Designing a nanobody against the flagellar protein FlgN

A helical surface that mixes acidic side chains with patches of hydrocarbon poses a chemical problem. Covering the hydrocarbon is favorable, but covering a carboxylate strips away water, which costs energy unless a polar partner replaces it. Here that surface belongs to FlgN from a Rhodospirillaceae bacterium, and the binder is a nanobody. All structures and binding outcomes below are computed predictions, untested by experiment.

Target sequence: MTEPRLVIENFVDTMTQLMELLTAETNILNNNNYNELEPIQTRKLHLSKAYEDAQRKLQEQQNSLDCLNEDERQDLRDLYKKFRGVLSENMIVLRGSHDATERVIELVIDAVKKERGSQTQSIPAFKARPQGYKAYASA

Starting nanobody: DVQLQESGGGLVQAGGSLRLSCAASGSWEESIYAGWWRQAPGKEREFVARIHKGLFTKLADSVKGRFTISIDSAENTLALQMNRLKPEDTAVYYCFAFDDNLYWGQGTQVTVSS

Modelled complex:
Amino acid sequence: MTEPRLVIENFVDTMTQLMELLTAETNILNNNNYNELEPIQTRKLHLSKAYEDAQRKLQEQQNSLDCLNEDERQDLRDLYKKFRGVLSENMIVLRGSHDATERVIELVIDAVKKERGSQTQSIPAFKARPQGYKAYASA
Amino acid sequence: DVQLQESGGGLVQAGGSLRLSCAASGSWEESIYAGWWRQAPGKEREFVARIHKGLFTKLADSVKGRFTISIDSAENTLALQMNRLKPEDTAVYYCFAFDDNLYWGQGTQVTVSS
Repeated sequence: MTEPRLVIENFVDTMTQLMELLTAETNILNNNNYNELEPIQTRKLHLSKAYEDAQRKLQEQQNSLDCLNEDERQDLRDLYKKFRGVLSENMIVLRGSHDATERVIELVIDAVKKERGSQTQSIPAFKARPQGYKAYASA
Repeated sequence: DVQLQESGGGLVQAGGSLRLSCAASGSWEESIYAGWWRQAPGKEREFVARIHKGLFTKLADSVKGRFTISIDSAENTLALQMNRLKPEDTAVYYCFAFDDNLYWGQGTQVTVSS
């Protein structure tokens, strides 16, 4: 059984690290610096798992919140609300980038079909394969 | 746009203490969290400490028990108290604040001599 305050501190820490990474990803996408996306995807997966594990631990030890006074509880609620805002904005930006990429891919596919009669599987570098795309779609 | 200015760096002998301060153009209470990073020559930036509105602090393992982070609301400053300094603590120290983006100061040099 993990010390109650340590359960909450780990939750805050993982949420904070994920918040920083999601903010960085949002900035990368808004500035069209797509070459910077690949290096952060592995870290994003690991931080997302660490956050989920920390959240699950808090659910398993629900009484951990009893160690907080009312001011600390309010600060935790405020932090969580800001985390949800950061996450929501990141998901909106990911969806916008995905939709724009799909339009370009559709134009290329249509142009290739016009030339070759649709015998191409040329959906090349713009197919969103990174876990960021899958994470956005499954959220 | 948040502007951050560090102060309090300098040269100190091993075992000594320094107190870094960071002034912000806005209120520290409006930041989600704030803290300190450091970068030694030829090394990547290293996390030192973070504080969330006085709720929780996080310190790097290498500085636990030696460093303390705090916010002085009356003077609107972020502080890093560094005790029992080691030569390995030699670095440029940057304060940071997170609101909707991560903002950095210009850095202050800390040099710990043997």

Numbering runs sequentially along each chain, not by an antibody scheme. Mutations are always in the binder, and each round tests them on the working design, the best so far.

Round 1 tries Lys53Ser+Asp100Ser, and predicted binding worsens. Lys53 in CDR2 only grazes the target's Asp75 and Asp78, as Asp100 in CDR3 does the target's Thr23. The variant has no reliable pose, and these faint contacts hardly explain the loss, although removing a lysine near acidic residues may weaken their attraction.

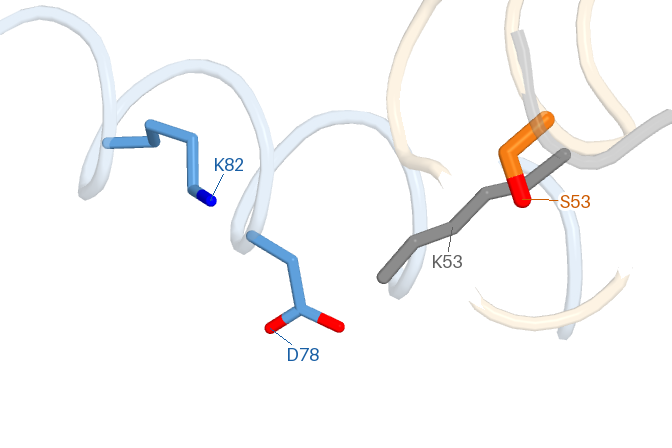
Lys53Ser near the target's Asp78 and Lys82, with the old side chain gray, the new one orange and target residues blue. Dashes in these pictures mark polar contacts in a single prediction; a bond that most other predictions lack is treated as absent in the text.

In round 2, Lys53Ser+Lys58Ser places the model far below the working design. Lys58 in CDR2 lies against the target's Asp13 and forms a salt bridge, which short, neutral serine cannot do. No dependable pose emerges. Since Lys53Ser is shared with round 1, the steeper fall suggests that Lys58 matters more than Asp100.

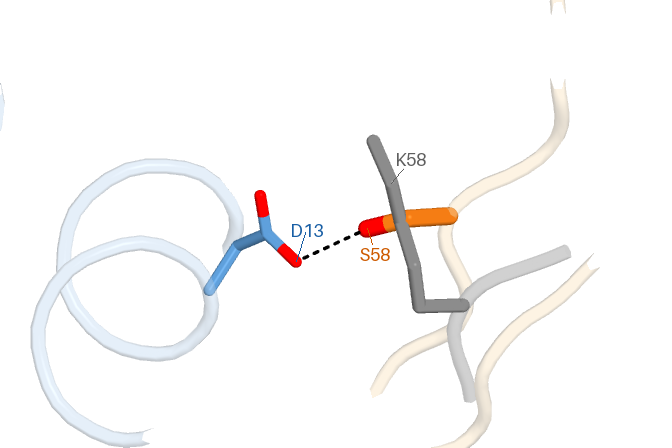
Lys58Ser beside the target's Asp13.

With Phe56Leu+Asn101Gln in round 3, the modelled association deteriorates. Phe56 in CDR2 rests on the target's Glu9 and Val12, while Asn101 in CDR3 hydrogen-bonds to the target's Asn27. Leucine offers less surface, and glutamine pushes the amide farther out. Either could be responsible, as the variant's placement is uncertain.

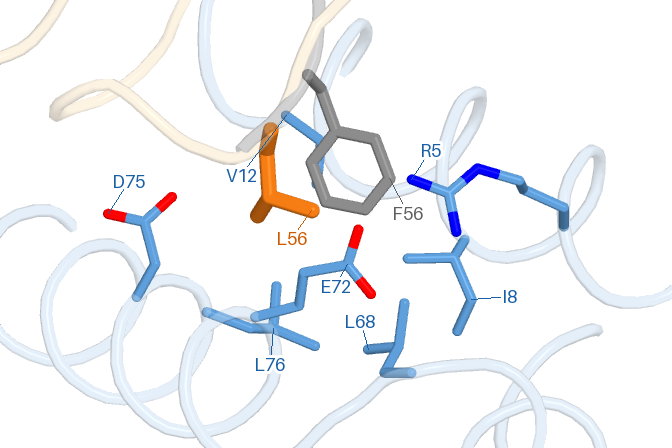
Phe56Leu among the target's Arg5, Ile8, Val12, Leu68, Glu72, Asp75 and Leu76.

Round 4 examines Tyr33Phe+Leu55Asn, and predicted binding is enhanced. In CDR1, Phe33 keeps tyrosine's packing on the target's Thr16, Met19 and Glu20 but loses the hydrogen bond to Glu20. In CDR2, Asn55 gives up leucine's contact with the target's Leu76 and its backbone hydrogen bond to Arg5, stays against Glu72, and hydrogen-bonds to Asp75. An amide plausibly suits this acidic edge.

The pose also shifts, taking the binder's Phe56 off Glu9 and onto the target's Leu68 and Glu72. Neither mutation can be credited alone, and both are carried forward.

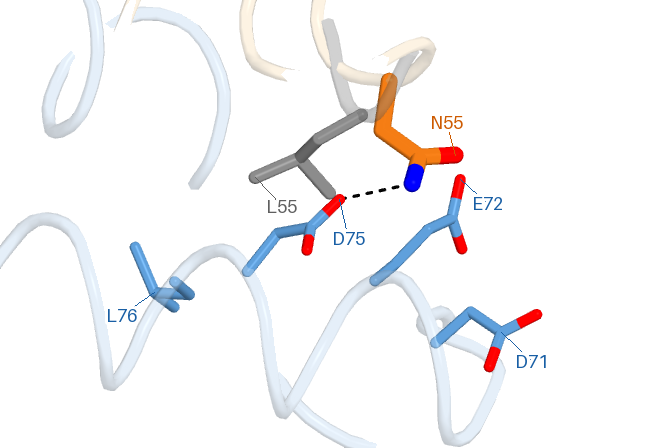
Leu55Asn beside the target's Asp71, Glu72, Asp75 and Leu76.

Once Lys53Ser+Asp100Ser is made in round 5, the computed interaction is severely undermined. In the shifted pose, Lys53 lies against the target's Asp75 and forms a salt bridge with Asp78, while Asp100 just brushes the target's Lys82. The variant finds no secure pose. The lysine's closer engagement may explain why this pair costs more than before.

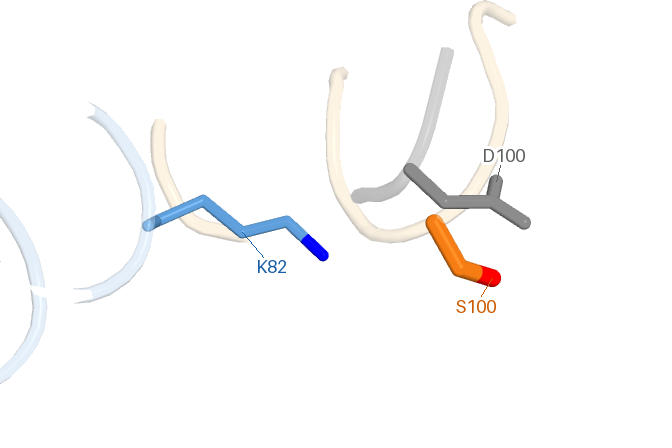
Asp100Ser near the target's Lys82, with the variant laid onto the earlier design's pose.

In round 6, Ile32His+His52Val seems to enhance predicted affinity greatly. His32 in CDR1 keeps isoleucine's contact with the target's Lys82 but leaves Leu79. Val52 in CDR2 retains Leu79 while giving up histidine's packing on the target's Val12 and Thr16 and its hydrogen bond to Thr16. Elsewhere, the binder's Phe98 gains contact with Glu20, Arg50 comes off Thr16, and Asp99 loses a backbone hydrogen bond to Lys82.

These mostly lost contacts do not explain the gain. Perhaps valine fits a hydrophobic spot where histidine was costly to bury. Both mutations join the working design.

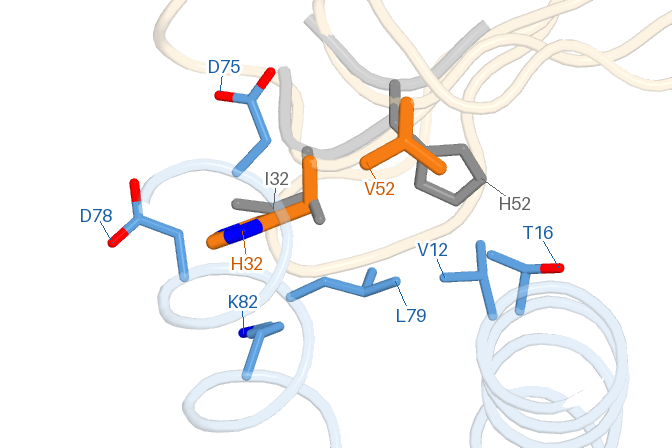
His52Val and Ile32His with the target's Val12, Thr16, Asp75, Asp78, Leu79 and Lys82.

Round 7 applies Lys53Ser+Asp100Ser to this design, and predicted binding worsens sharply. Lys53 now rests on the target's Asp75 without the Asp78 salt bridge, and Asp100 still only skims Lys82. No reliable pose results, so that bridge alone cannot account for the pair's cost.

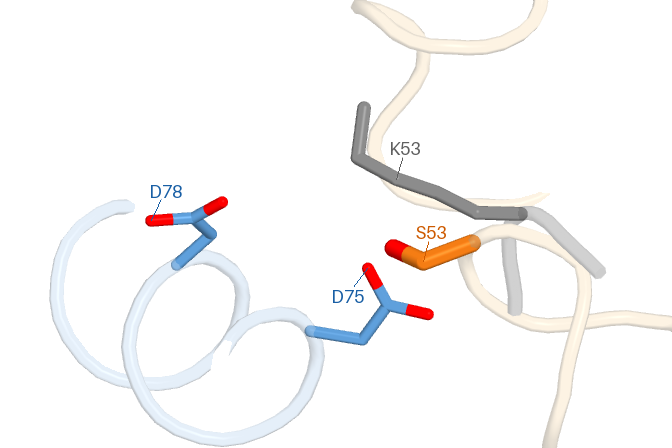
Lys53Ser beside the target's Asp75 and Asp78.

In round 8, Arg50Asn+Phe56Tyr puts the model far below the working design. Arg50 in CDR2 forms a salt bridge with the target's Asp13, which asparagine cannot replace. Phe56 now nestles among the target's Ile8, Val12, Leu68, Glu72 and Leu76, a mostly hydrophobic patch where a hydroxyl might lack a partner. The variant's pose is unresolved, and either change could be the cause.

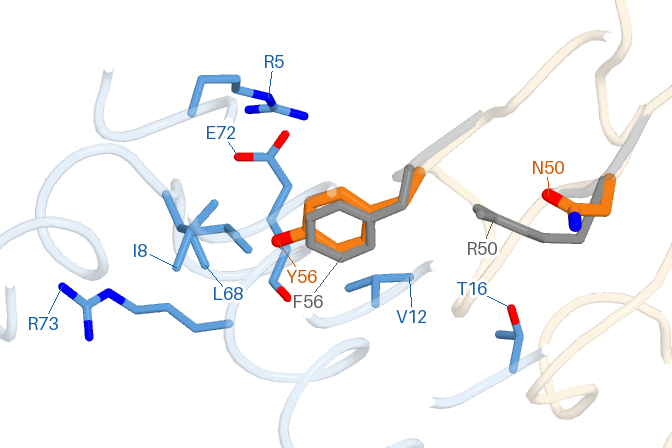
Phe56Tyr and Arg50Asn, laid onto the earlier design's pose, with the target's Arg5, Ile8, Val12, Thr16, Leu68, Glu72 and Arg73.

With Lys53Ser+Lys58Ser in round 9, the modelled association deteriorates badly. The pair removes the lysine on the target's Asp75 and the one bridging to Asp13, leaving no trustworthy pose. As in round 2, this acidic surface appears to favor positive charge.

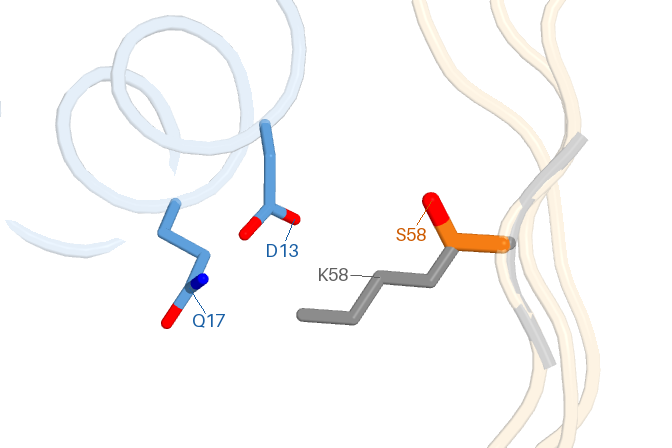
Lys58Ser near the target's Asp13 and Gln17, laid onto the earlier design's pose.

Round 10 examines Lys53Asn+Phe98Lys, and predicted binding is greatly diminished. Phe98 in CDR3 covers the target's Met19, Glu20, Thr23 and Val86. Lysine there might pair with Glu20, but it lacks the ring's broad nonpolar face, and Asn53 removes the charge beside Asp75. The variant cannot be placed with confidence.

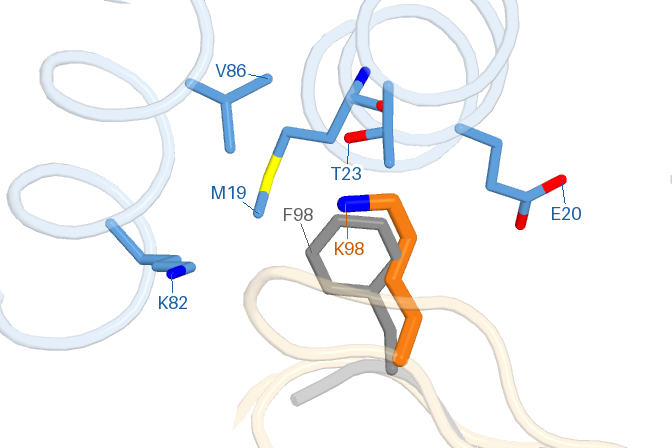
Phe98Lys, laid onto the earlier design's pose, with the target's Met19, Glu20, Thr23, Lys82 and Val86.

Once Lys53Val+Phe98Asp is made in round 11, the computed interaction is heavily undermined. Valine offers the target's Asp75 no polar partner, and aspartate would bring a carboxylate toward Met19, Val86 and the like-charged Glu20. No firm pose is found. Position 98 may tolerate neither charge, though both tests also remove Lys53.

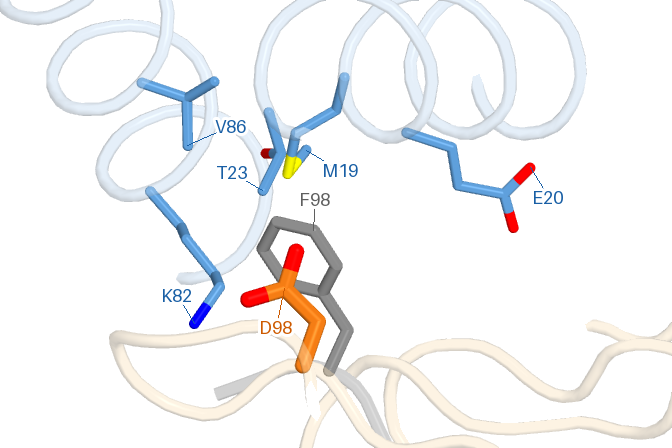
Phe98Asp with the target's Met19, Glu20, Thr23, Lys82 and Val86.

In round 12, Phe33Trp+Phe56Trp seems to diminish predicted affinity greatly. Trp33 keeps phenylalanine's contacts, reaches the target's Leu79 and hydrogen-bonds to Glu20. Trp56 adds the target's Arg5 and Glu9 but loses Leu76. The binder's Arg50 gains a salt bridge to Glu20 and Val52 meets Val12 and Thr16, while Asn55 leaves Glu72. The larger rings may disturb the fit, and touching more of the target is no guarantee of a better prediction.

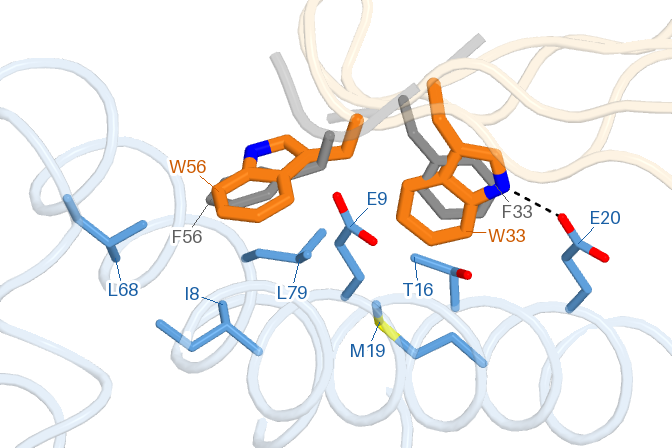
Phe56Trp and Phe33Trp with the target's Ile8, Glu9, Thr16, Met19, Glu20, Leu68 and Leu79.

Round 13 tries Asn55Tyr+Phe98Met, and predicted binding worsens markedly. Tyr55 lies against the target's Asp75 without asparagine's hydrogen bond or Glu72 contact. Met98 only brushes Thr23 and Lys82, abandoning Met19, Glu20 and Val86, so hydrophobicity alone may not replace a flat ring. The binder's Phe56 also loses Glu72 and Leu76, and new contacts from Arg50 and Val52 apparently cannot compensate.

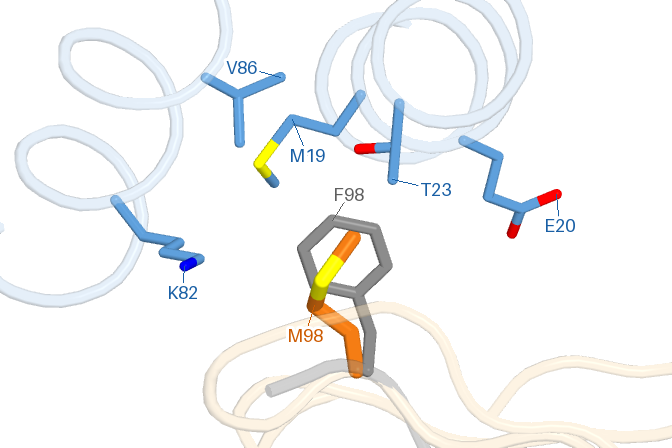
Phe98Met with the target's Met19, Glu20, Thr23, Lys82 and Val86.

In round 14, Phe33Trp+Leu102Phe leaves the model far below the working design. Trp33 again adds the target's Leu79 and a hydrogen bond to Glu20. In CDR3, where Leu102 had no steady contact, Phe102 reaches the target's Glu20, Thr23, Ala24 and Ala137. The binder's Lys53 and Asp100 gain salt bridges, but Phe98 loses Met19 and Val86, and Phe56 loses Leu76. Added bulk may be prying those rings off their hydrophobic partners.

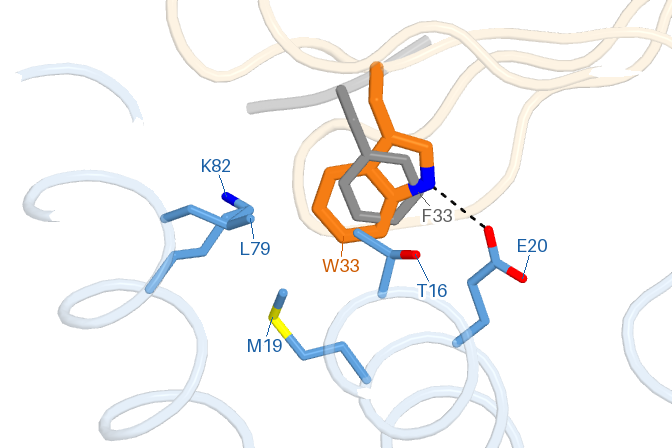
Phe33Trp with the target's Thr16, Met19, Glu20, Leu79 and Lys82.

With Lys53Pro+Asn101Gln in round 15, the modelled association deteriorates steeply. Proline removes the charge next to the target's Asp75 and constrains the CDR2 backbone, while glutamine may overshoot the hydrogen bond to Asn27. Without a credible pose, both explanations remain conjecture.

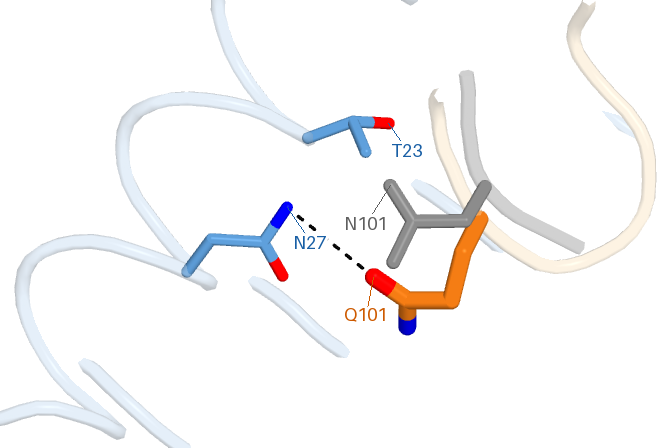
Asn101Gln beside the target's Thr23 and Asn27.

Round 16 examines Ser31Ile+Asp99Ala, and predicted binding is enhanced. Position 31 in CDR1 has no steady target contact before or after, and position 99 in CDR3 only grazes the target's Lys82 in both forms. Elsewhere, the binder's Phe56 gains Asp75 and Leu102 gains Glu20. The effect looks indirect, perhaps through loop shape or less negative charge near an acidic surface. Both mutations are kept.

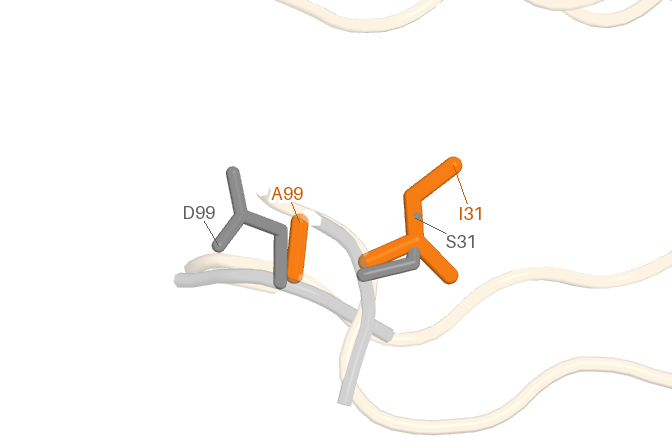
Asp99Ala and Ser31Ile, with no target residue close enough to be drawn.

Once Arg50Val+Asn101Leu is made in round 17, the computed interaction is severely undermined. Nonpolar side chains can supply neither the salt bridge to the target's Asp13 nor the hydrogen bond to Asn27, which plausibly explains why no convincing pose remains.

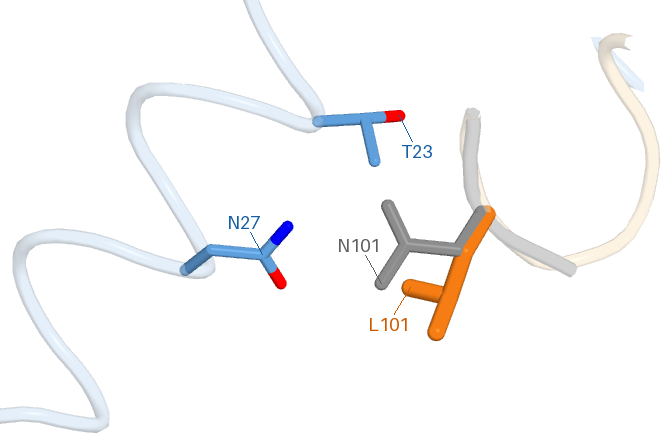
Asn101Leu near the target's Thr23 and Asn27, laid onto the earlier design's pose.

In round 18, His32Leu+Asn55Asp seems to diminish predicted affinity greatly. Leucine replaces the ring resting on the target's Lys82. Aspartate keeps asparagine's shape but cannot donate its side-chain hydrogen bond, and would set a negative charge beside the target's Glu72 and Asp75. Repulsion is a likely contributor, though the pose is uncertain and neither change is tested alone.

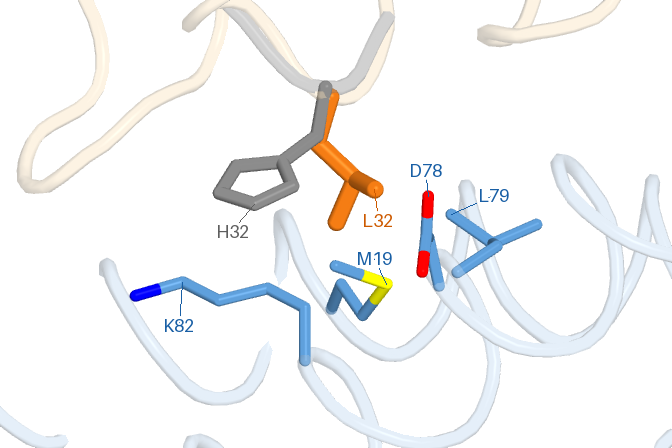
His32Leu, laid onto the earlier design's pose, with the target's Met19, Asp78, Leu79 and Lys82.

The best design overall comes from round 16 and carries Ser31Ile+Ile32His+Tyr33Phe+His52Val+Leu55Asn+Asp99Ala. It is predicted to bind far better than the start, with a confidently modelled interface.

Final nanobody: DVQLQESGGGLVQAGGSLRLSCAASGSWEEIHFAGWWRQAPGKEREFVARIVKGNFTKLADSVKGRFTISIDSAENTLALQMNRLKPEDTAVYYCFAFADNLYWGQGTQVTVSS

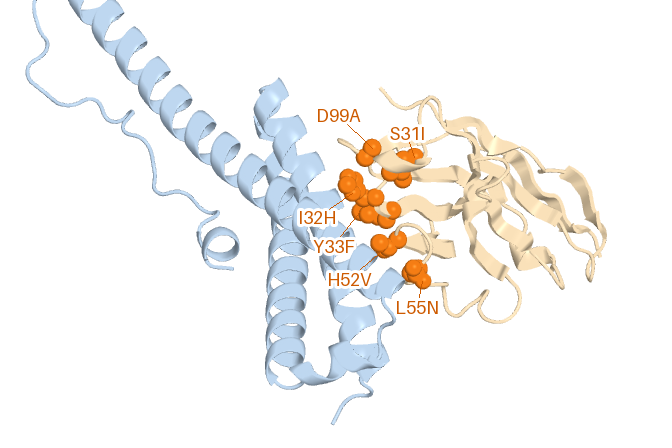
The whole final complex, with the target pale blue, the binder pale orange and side chains that differ from the start as orange spheres.

Because every mutation came in a pair, preferences at single positions are inferences. The predictions favor phenylalanine at three binder positions: 33 on the target's Thr16, Met19 and Glu20; 56 on the patch around Ile8, Val12, Leu68 and Leu76; and 98 across Met19, Glu20, Thr23 and Val86. Alongside them, they favor a compact valine at 52 against the target's Leu79 and histidine at 32 against Lys82.

For the polar surroundings, the predictions favor the binder's Arg50 and Lys58 at the target's Asp13, Lys53 beside Asp75, and short, neutral amides at 55 and 101 to hydrogen-bond with Asp75 and Asn27. They argue against removing those positive charges, placing carboxylates at 55 or 98, swapping the phenylalanines for flexible chains, or enlarging rings merely to touch more of the target.